The target is an unannotated protein from a freshwater metagenome: MTMLPKTPTEEFEAELNRVLTRLRSMSIEKLSSVDQVFKELSTALLQCSASLGDQAPVALPDIQPRAYVDVITVLAQDLKNAAIDETQLVAGTSALAVARRALP
The starting nanobody, numbered straight along its chain: QVQLQESGGGLVQPGGSLRLSCAASGSTSNFGPMGWYRQTPGNQRELVATIFAAGITLYADSLKGRFTISRENAENTVYLQMNSLKPEDTAIYYCKYVKRLSRRSGARYWGQGTQVTVSS

Here is the predicted structure of the unmutated complex.
Amino acid sequence: MTMLPKTPTEEFEAELNRVLTRLRSMSIEKLSSVDQVFKELSTALLQCSASLGDQAPVALPDIQPRAYVDVITVLAQDLKNAAIDETQLVAGTSALAVARRALP
Amino acid sequence: QVQLQESGGGLVQPGGSLRLSCAASGSTSNFGPMGWYRQTPGNQRELVATIFAAGITLYADSLKGRFTISRENAENTVYLQMNSLKPEDTAIYYCKYVKRLSRRSGARYWGQGTQVTVSS
């Protein structure tokens, strides 16, 4: 007897949903208090997307709290589109889980 | 092209430690992801650990805390420190390197594998 495991893409989407739902429930004041969680998550998603080439890490400009959900959505979509190996998605899922646990 | 040279496997008693090394040469970059997979007879290769150029690491859940992956980007060498080894860890360990060719395309390079045997 076996259950089919979630694919790496499915696990990534599930964890993304948990993080986005939590952020969407926050007031602007509460979003302002989690800027470090946002910075660490956005940096990790960018780094998981980084290719095998000699690309320097891209720093995000200062992002207003009202844009956190949109920025994370875009970075997550870019990772899904750019991933050429499942470990990139699994690492992204881990970063999302760290962020979820650090959010109030 | 990329060539991967693995070393450090062998026979060890339960509870022991081994350190695997994988050196990449050829058309490499200092920022490519590298990792380790293992395989037992009759099974698919399974992820053990991956490290990305920025130092982000990924471990299989069952191995967390016993194995440590690290990387020397200047030398294009990845290490897997394996502690508290169990008979279940017996497998061929393969180094993997994934090189991006384009936005949606990559080439996968595998080492020849190094045998790790945990037995009394």
């Amino acid at each position: 007897m076996t259950m089919l495991p979630k694919t790496p893409t499915e696990e990534f989407e599930a964890e993304l949903n948990r993080v986005l739902t939590r952020l969407r429930s926050m007031s602007i004041e509460k979003l302002s208090s989690v800027d470090q969680v946002f910075k660490e998550l956005s940096t990790a998603l960018l780094q998981c997307s980084a290719s095998l080439g000699d690309q320097a890490p891209v720093a995000l400009p200062d992002i207003q709290p009202r844009a956190y959900v949109d920025v994370i959505t875009v970075l997550a979509q870019d990772l899904k589109n750019a991933a050429i190996d499942e470990t990139q998605l699994v690492a992204g899922t881990s970063a999302l889980a760290v962020a979820r646990r650090a959010l109030p | 092209q990329v060539q991967l040279q693995e070393s450090g496997g062998g026979l060890v008693q339960p509870g022991g430690s081994l350190r695997l090394s994988c050196a990449a040469s050829g058309s490499t970059s200092n920022f490519g992801p590298m990792g380790w997979y293992r395989q037992t007879p009759g099974n698919q290769r399974e992820l053990v650990a991956t490290i990305f150029a920025a130092g982000i690491t990924l471990y299989a859940d069952s191995l967390k805390g016993r194995f440590t992956i690290s990387r020397e980007n200047a030398e294009n060498t990845v290490y897997l420190q394996m502690n508290s080894l169990k008979p279940e860890d017996t497998a061929i360990y393969y180094c993997k390197y994934v090189k991006r060719l384009s936005r949606r395309s990559g080439a996968r390079y595998w080492g020849q594998g190094t045998q790790v045997t945990v037995s009394s």
The structures and the binding effects I describe are all computed, and however plausible they look, nobody has measured them.

Let's start in CDR3, the third binding loop, with R108->D. In the starting design, the side chain of R108 hydrogen-bonds to the backbone of the target's I84 and forms a salt bridge with the target's D85. Per the run, R108->D is predicted to compromise binding, so the start remains the running best. There is no trustworthy model of D108 in place, so we have no new contacts to read. The likely reason is charge: an acid now sits where a base was paired with the target's own acid.

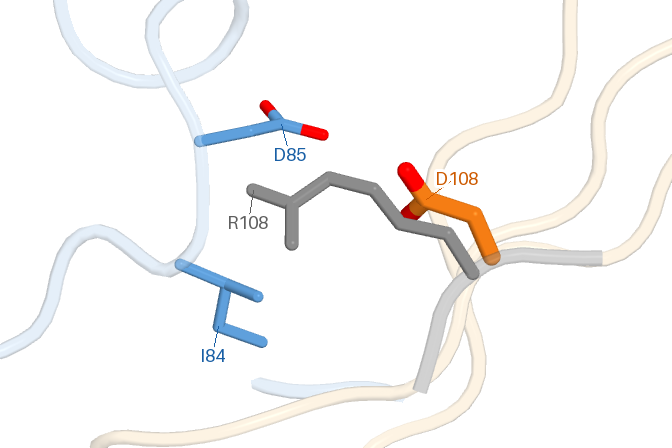
R108->D in close-up, with the old side chain in gray, the new one in orange and the target's I84 and D85 in blue. Only one of the repeated predictions is pictured each time, with dashes for its possible hydrogen bonds; only those that persist from model to model count as bonds in the text.

Next, CDR1, and the mutation G32->L, made on the starting design. G32 has no side chain and only grazes the target's L52. If G32->L is made here, binding to the target is likely to be poorer, and we keep the starting design. The model doesn't settle on a reliable position for L32, so the contacts can't tell us why. One possibility is that this background has no good place for the added bulk.

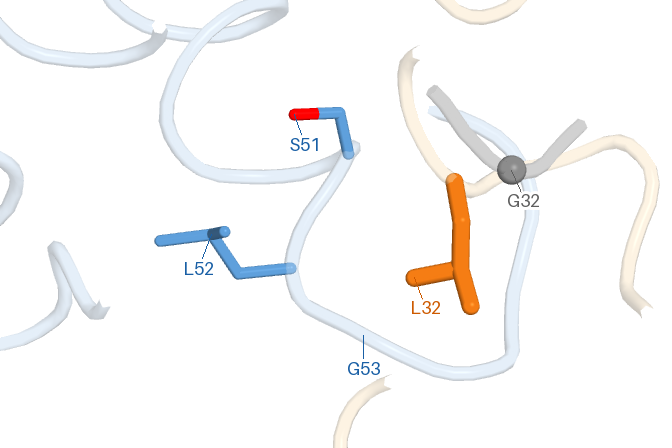
G32->L in close-up, with the target's S51, L52 and G53.

Now two mutations at once in CDR2: F52->Y/I56->M. In the starting design, F52 lies against the target's T87, Q88 and A91, while I56 rests on the target's Q47. The log entry for F52->Y/I56->M reads: binder likely looser than the running best. The start stands again. Neither new side chain is placed with any confidence. Tyrosine brings a polar hydroxyl to a largely greasy contact, which may hurt, but the two changes came together and we can't divide the blame.

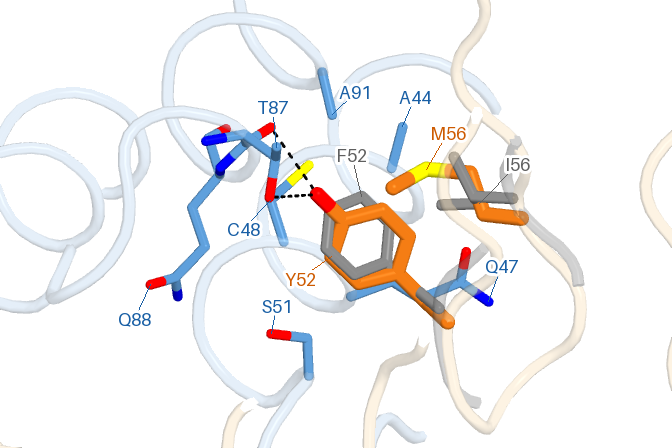
F52->Y/I56->M in close-up, with the target's A44, Q47, C48, S51, T87, Q88 and A91.

Let's stay at position 56 and make a single change to the starting design, I56->L. The old isoleucine touches the target's Q47. Per the run, I56->L is predicted to boost binding, and by a large margin. This design becomes the running best, so L56 is carried forward. L56 still rests on the target's Q47, and nearby the binder's A53 now meets the target's S51. Leucine and isoleucine are equally greasy and the same size, so the difference is presumably one of shape. The contacts alone don't account for so large a gain.

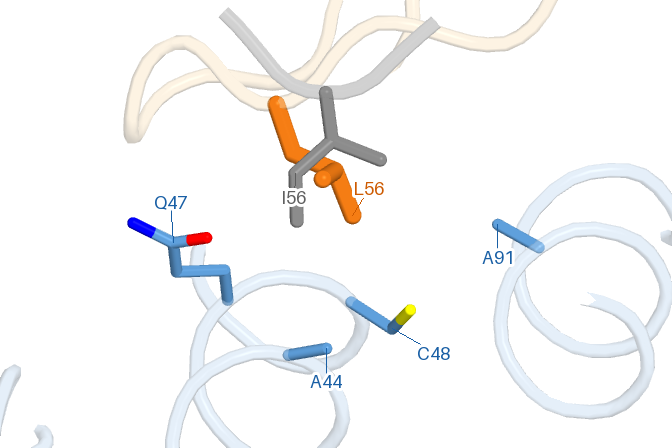
I56->L in close-up, with the target's A44, Q47, C48 and A91.

Same position, new question: L56->T. We've just seen L56 sitting against the target's Q47. If L56->T is made, binding to the target is likely to be poorer, so L56 stays. T56 does form a hydrogen bond with the target's Q47, and the binder's P33 picks up the target's I84. So here is a design that gains a polar contact and is still predicted to lose. A plausible reading is that threonine, being smaller and more polar, gives up greasy surface that the hydrogen bond doesn't repay.

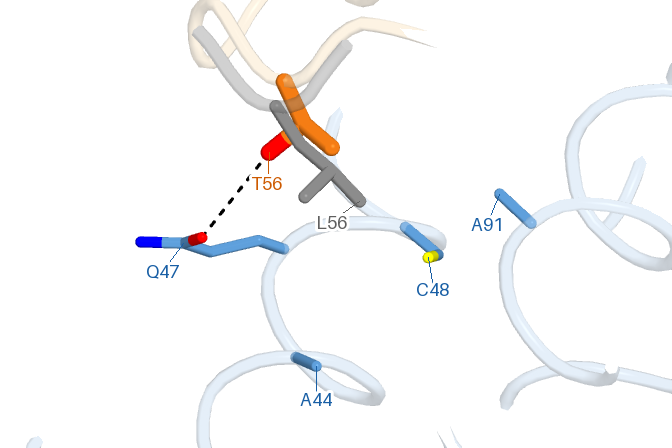
L56->T in close-up, with the target's A44, Q47, C48 and A91.

Now a pair that spans two loops: N30->L/R100->S. N30, in CDR1, has only a glancing touch on the target's L52 and G53. R100, in CDR3, reaches further: its side chain hydrogen-bonds to the backbone of the target's A82 and lies along the target's I84. The log entry for N30->L/R100->S reads: binder likely looser than the running best. We don't carry it forward. L30 finds no lasting partner. S100 keeps a hydrogen bond to the backbone of A82 and adds a backbone-to-backbone one with the target's G53, but the contact with I84 is gone. The whole pose also shifts, and the binder's F31 trades the target's L52 for D54, Q55 and A56. Serine's small size may be part of the trouble, though the pair doesn't let us say which mutation matters more.

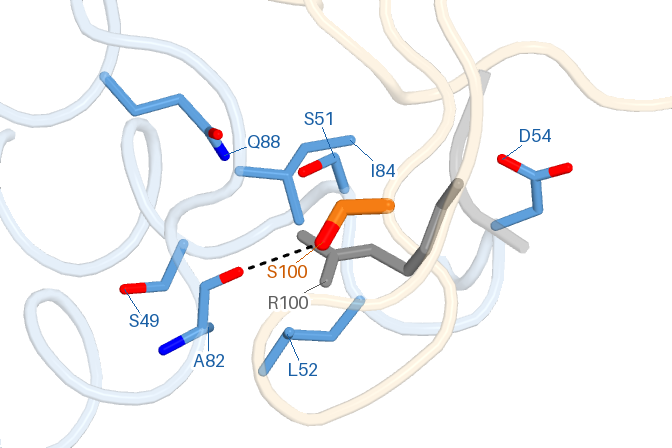
R100->S, from the N30->L/R100->S design, in close-up with the target's S49, S51, L52, D54, A82, I84 and Q88.

Back to a mutation we've met, G32->L, this time on the running best, which carries L56. G32 has no lasting contact with the target in this background. Per the run, G32->L is now predicted to improve binding, and it becomes part of the running best. L32 reaches the target's S49, S51, I84 and Q88, and the binder's F52 gains the target's C48, while P33 lets go of Q88. A greasy side chain where there was none probably fills space at the surface. Why the same mutation looked poor on the starting design isn't clear from the contacts. The lesson is that a mutation is judged together with its background.

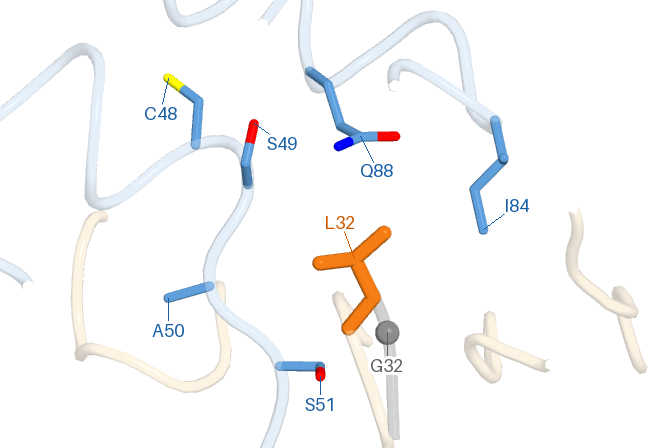
G32->L on the L56 background in close-up, with the target's C48, S49, A50, S51, I84 and Q88.

Another pair: F31->L/R108->Y. F31, in CDR1, makes a backbone-to-backbone hydrogen bond with the target's L52 and also rests on it. R108 has the two interactions we began with, one to the backbone of the target's I84 and one to D85. If F31->L/R108->Y is made, binding to the target is likely to be much poorer, so both old residues stay. L31 keeps both of its contacts with L52. Y108 still hydrogen-bonds to the backbone of I84 and touches D85, but the salt bridge is gone, because tyrosine has no positive charge to offer. Elsewhere, the binder's L32 and R100 both lose the target's S49. The missing charge is a reasonable suspect, but F31->L came along with it.

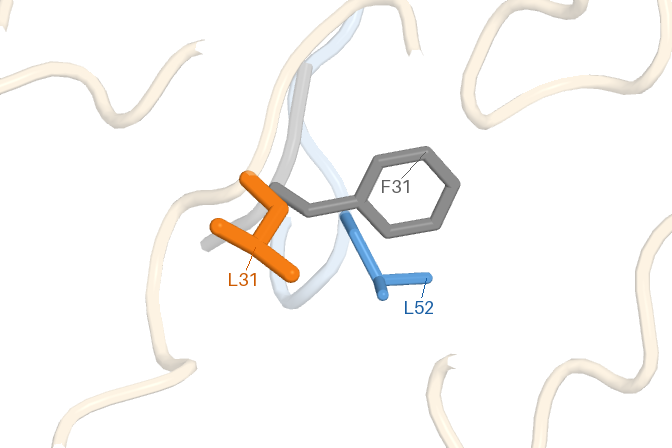
F31->L, from the F31->L/R108->Y design, in close-up with the target's L52.

On to CDR2 with T50->E/F52->Y. T50 just brushes the target's T87. F52 is more deeply involved, lying against the target's C48, T87, Q88 and A91. The log entry for T50->E/F52->Y reads: binder likely far looser than the running best. The running best is unchanged. Neither E50 nor Y52 gets a position we can trust, so the new contacts stay unknown. Both changes add polarity, and E50 a negative charge, next to a mostly greasy patch. That probably costs something, but we can't split the loss between them.

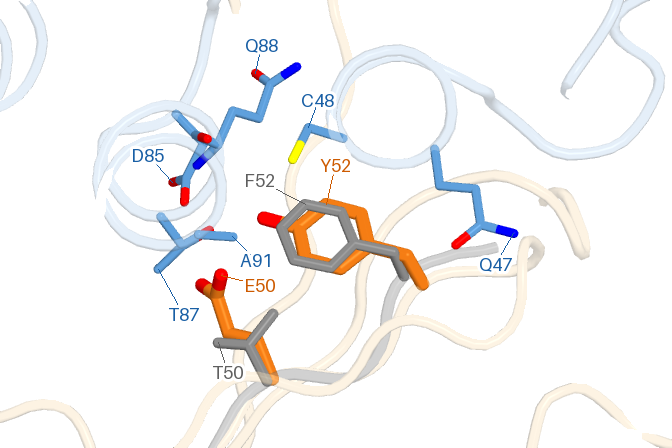
T50->E/F52->Y in close-up, laid onto the earlier design's pose, with the target's Q47, C48, D85, T87, Q88 and A91.

Now a residue at the edge of things, P33 in CDR1, and the mutation P33->S. In the running best, P33 only skims the target's D85 and T87. Per the run, P33->S is predicted to improve binding, and S33 is carried forward. Look for the reason in the contacts, though, and you won't find it: S33 touches the target even less, with just a light brush against T87. The benefit may lie in how the loop itself behaves, but nothing here shows that.

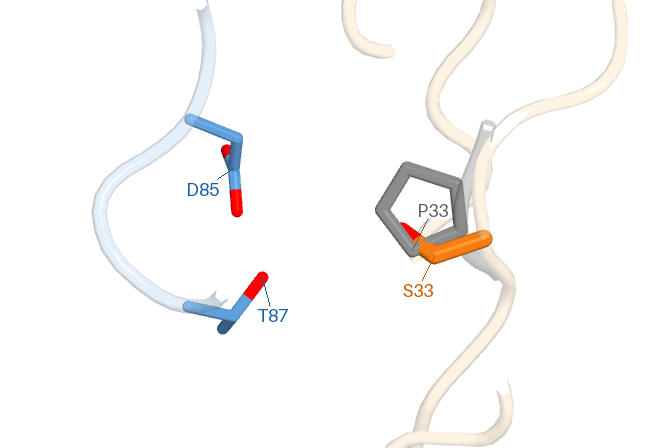
P33->S in close-up, with the target's D85 and T87.

Let's return to position 100, with R100->S as the only change. In the running best, the side chain of R100 hydrogen-bonds to the backbone of the target's S49 and A82, and it also lies along I84. If R100->S is made, binding to the target is likely to be much poorer, so R100 stays. We get no dependable pose for S100. Serine is far shorter than arginine and carries no charge, so it probably can't cover the same ground. Earlier this mutation came with N30->L; here it's predicted to do harm by itself.

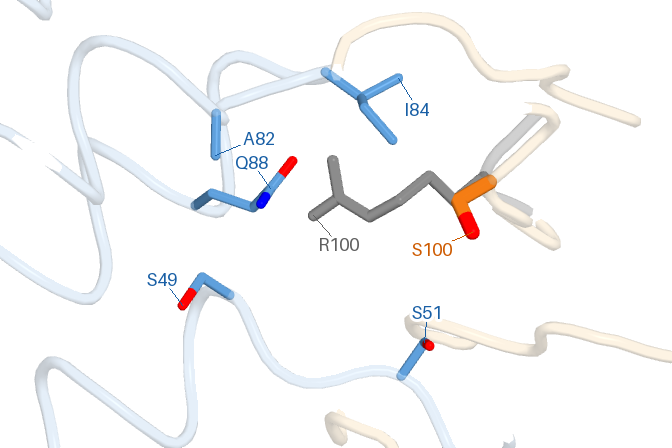
R100->S in close-up, with the target's S49, S51, A82, I84 and Q88.

Position 58, at the end of CDR2, comes next: L58->G. L58 sits against the target's T87, V90 and A91. The log entry for L58->G reads: binder likely looser than the running best. L58 is kept. G58 has no lasting contact with the target. The neighbors do pick up some work: the binder's Y37 hydrogen-bonds to the target's E86, L47 reaches V90, and T50 settles on T87. Meanwhile R100 loses its hydrogen bond to the backbone of A82. The simplest inference is that removing a greasy side chain leaves a gap these small gains don't fill.

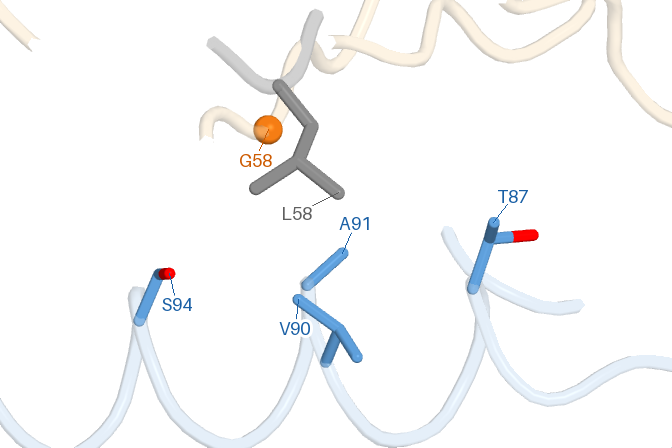
L58->G in close-up, with the target's T87, V90, A91 and S94.

Back to R100 with a longer replacement, R100->M. The old arginine still has its hydrogen bonds to the backbone of the target's S49 and A82, and its contact with I84. Per the run, R100->M is predicted to weaken binding, and the running best holds. M100 lies against the target's S51, and the binder's L32 loses that same residue. Methionine has length but no charge and no hydrogen bonds to give, so length alone doesn't seem to be enough here.

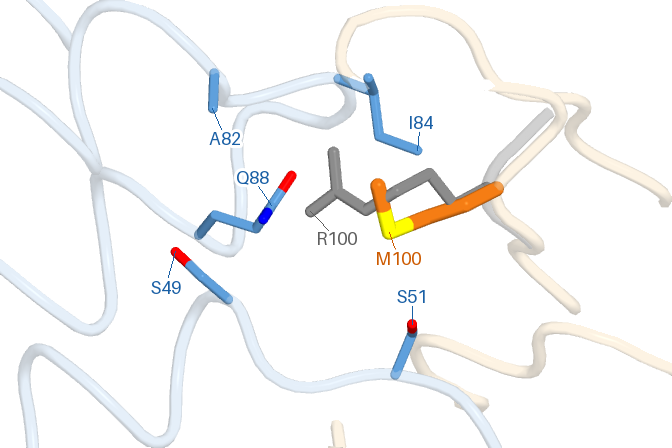
R100->M in close-up, with the target's S49, S51, A82, I84 and Q88.

A gentler swap at position 58: L58->I. Again, the old leucine touches the target's T87, V90 and A91. If L58->I is made, binding to the target is likely to be comparable, so there's no call to replace L58. I58 meets the same three target residues. The two side chains match in size and greasiness, which probably explains the tie.

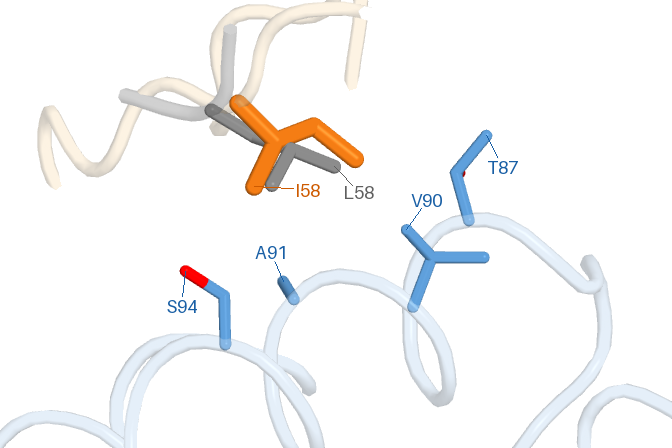
L58->I in close-up, with the target's T87, V90, A91 and S94.

Two neighbors in CDR2 now change together: T50->V/L58->W. T50 only skims the target's T87, and L58 covers T87, V90 and A91. The log entry for T50->V/L58->W reads: binder likely tighter than the running best. Both mutations are carried forward. V50 now sits firmly on T87, W58 covers V90 and A91, and the binder's Y37 hydrogen-bonds to the target's E86. More greasy surface is the likely theme, but neither mutation was tried alone, so they share the credit. The Y37 bond also appeared with L58->G, a predicted loser, so it's no guarantee of a gain.

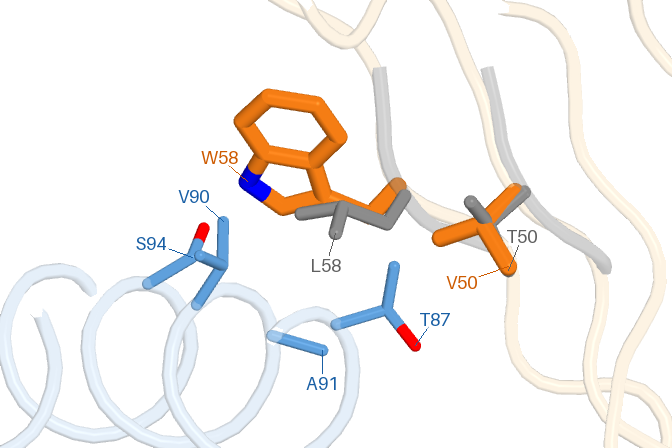
T50->V/L58->W in close-up, with the target's T87, V90, A91 and S94.

Still in CDR2, consider A54->H. The small A54 rests on the target's Q47. Per the run, A54->H is predicted to compromise binding, so A54 stays. H54 finds plenty to touch: the target's A50, A56 and P57, plus a hydrogen bond to the backbone of Q55. But the binder's F31 loses both of its contacts with L52, and L32 loses S49. The bulkier side chain may be disturbing its surroundings, and the contacts it wins don't make up for that.

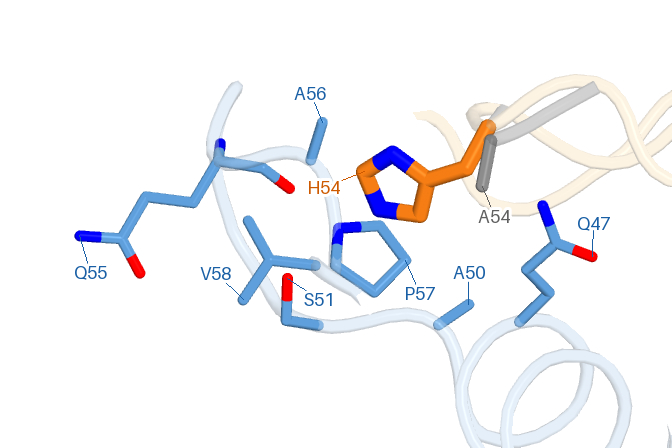
A54->H in close-up, with the target's Q47, A50, S51, Q55, A56, P57 and V58.

And then CDR1 once more, with L32->F. L32 touches the target's S49, S51, I84 and Q88. If L32->F is made, binding to the target is likely to be poorer, and L32 is kept. F32 holds on to I84 and Q88 but not the two serines. The binder's L56 gains C48, while F31 loses L52 and A53 loses S51. The larger, rigid ring probably fits less well than leucine.

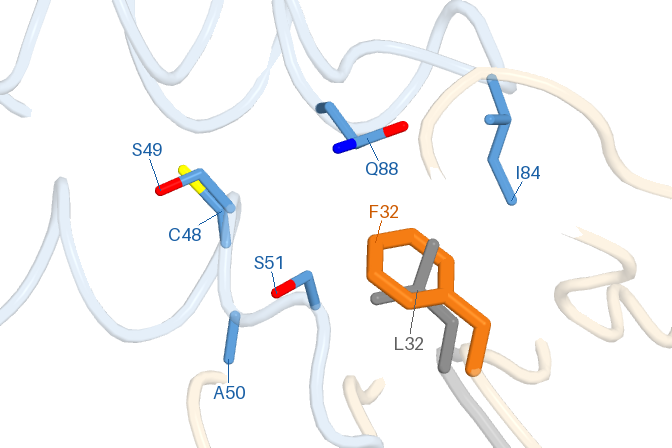
L32->F in close-up, with the target's C48, S49, A50, S51, I84 and Q88.

That leaves the T50->V/L58->W design as the overall best. It also carries I56->L, G32->L and P33->S, and it's predicted to bind far better than the start, with a confidently modelled interface.

The best design in full: QVQLQESGGGLVQPGGSLRLSCAASGSTSNFLSMGWYRQTPGNQRELVAVIFAAGLTWYADSLKGRFTISRENAENTVYLQMNSLKPEDTAIYYCKYVKRLSRRSGARYWGQGTQVTVSS

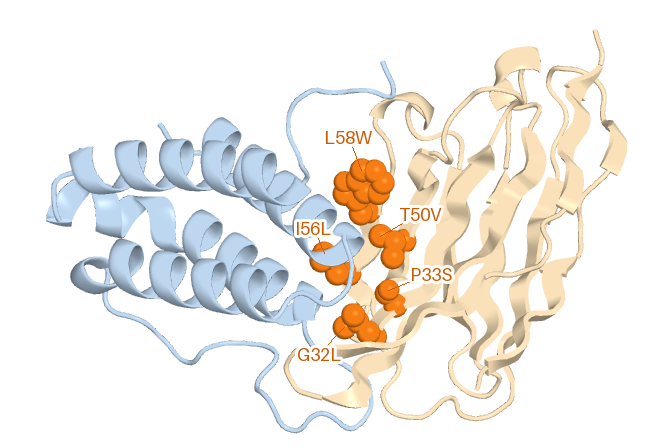
The whole final complex, with the target in pale blue, the binder in pale orange and the side chains that differ from the start as orange spheres.

So what does this target want from a binder? The predictions favor a greasy surface with a few well-placed positive charges around it. At 56, leucine is preferred over isoleucine and threonine. At 32, leucine is preferred over phenylalanine, and over glycine once L56 is in place. Position 58 wants a greasy side chain: leucine and isoleucine come out even, glycine loses, and tryptophan does well alongside V50. F52 looks worth keeping, though tyrosine was only tried there with other changes.

In CDR3, keep R100: both serine and methionine are predicted to cost binding. Keep R108 too, facing the target's D85. Aspartate is predicted to hurt there, and tyrosine did poorly in a pair. Leave 54 small, since histidine lost ground despite its new contacts. Serine at 33 is favored for reasons the contacts don't show.

What to avoid, then, is negative charge facing D85, short or uncharged stand-ins for R100, and extra bulk at 32 or 54. And don't just count contacts: more than one design here gained some and was still predicted to bind less well.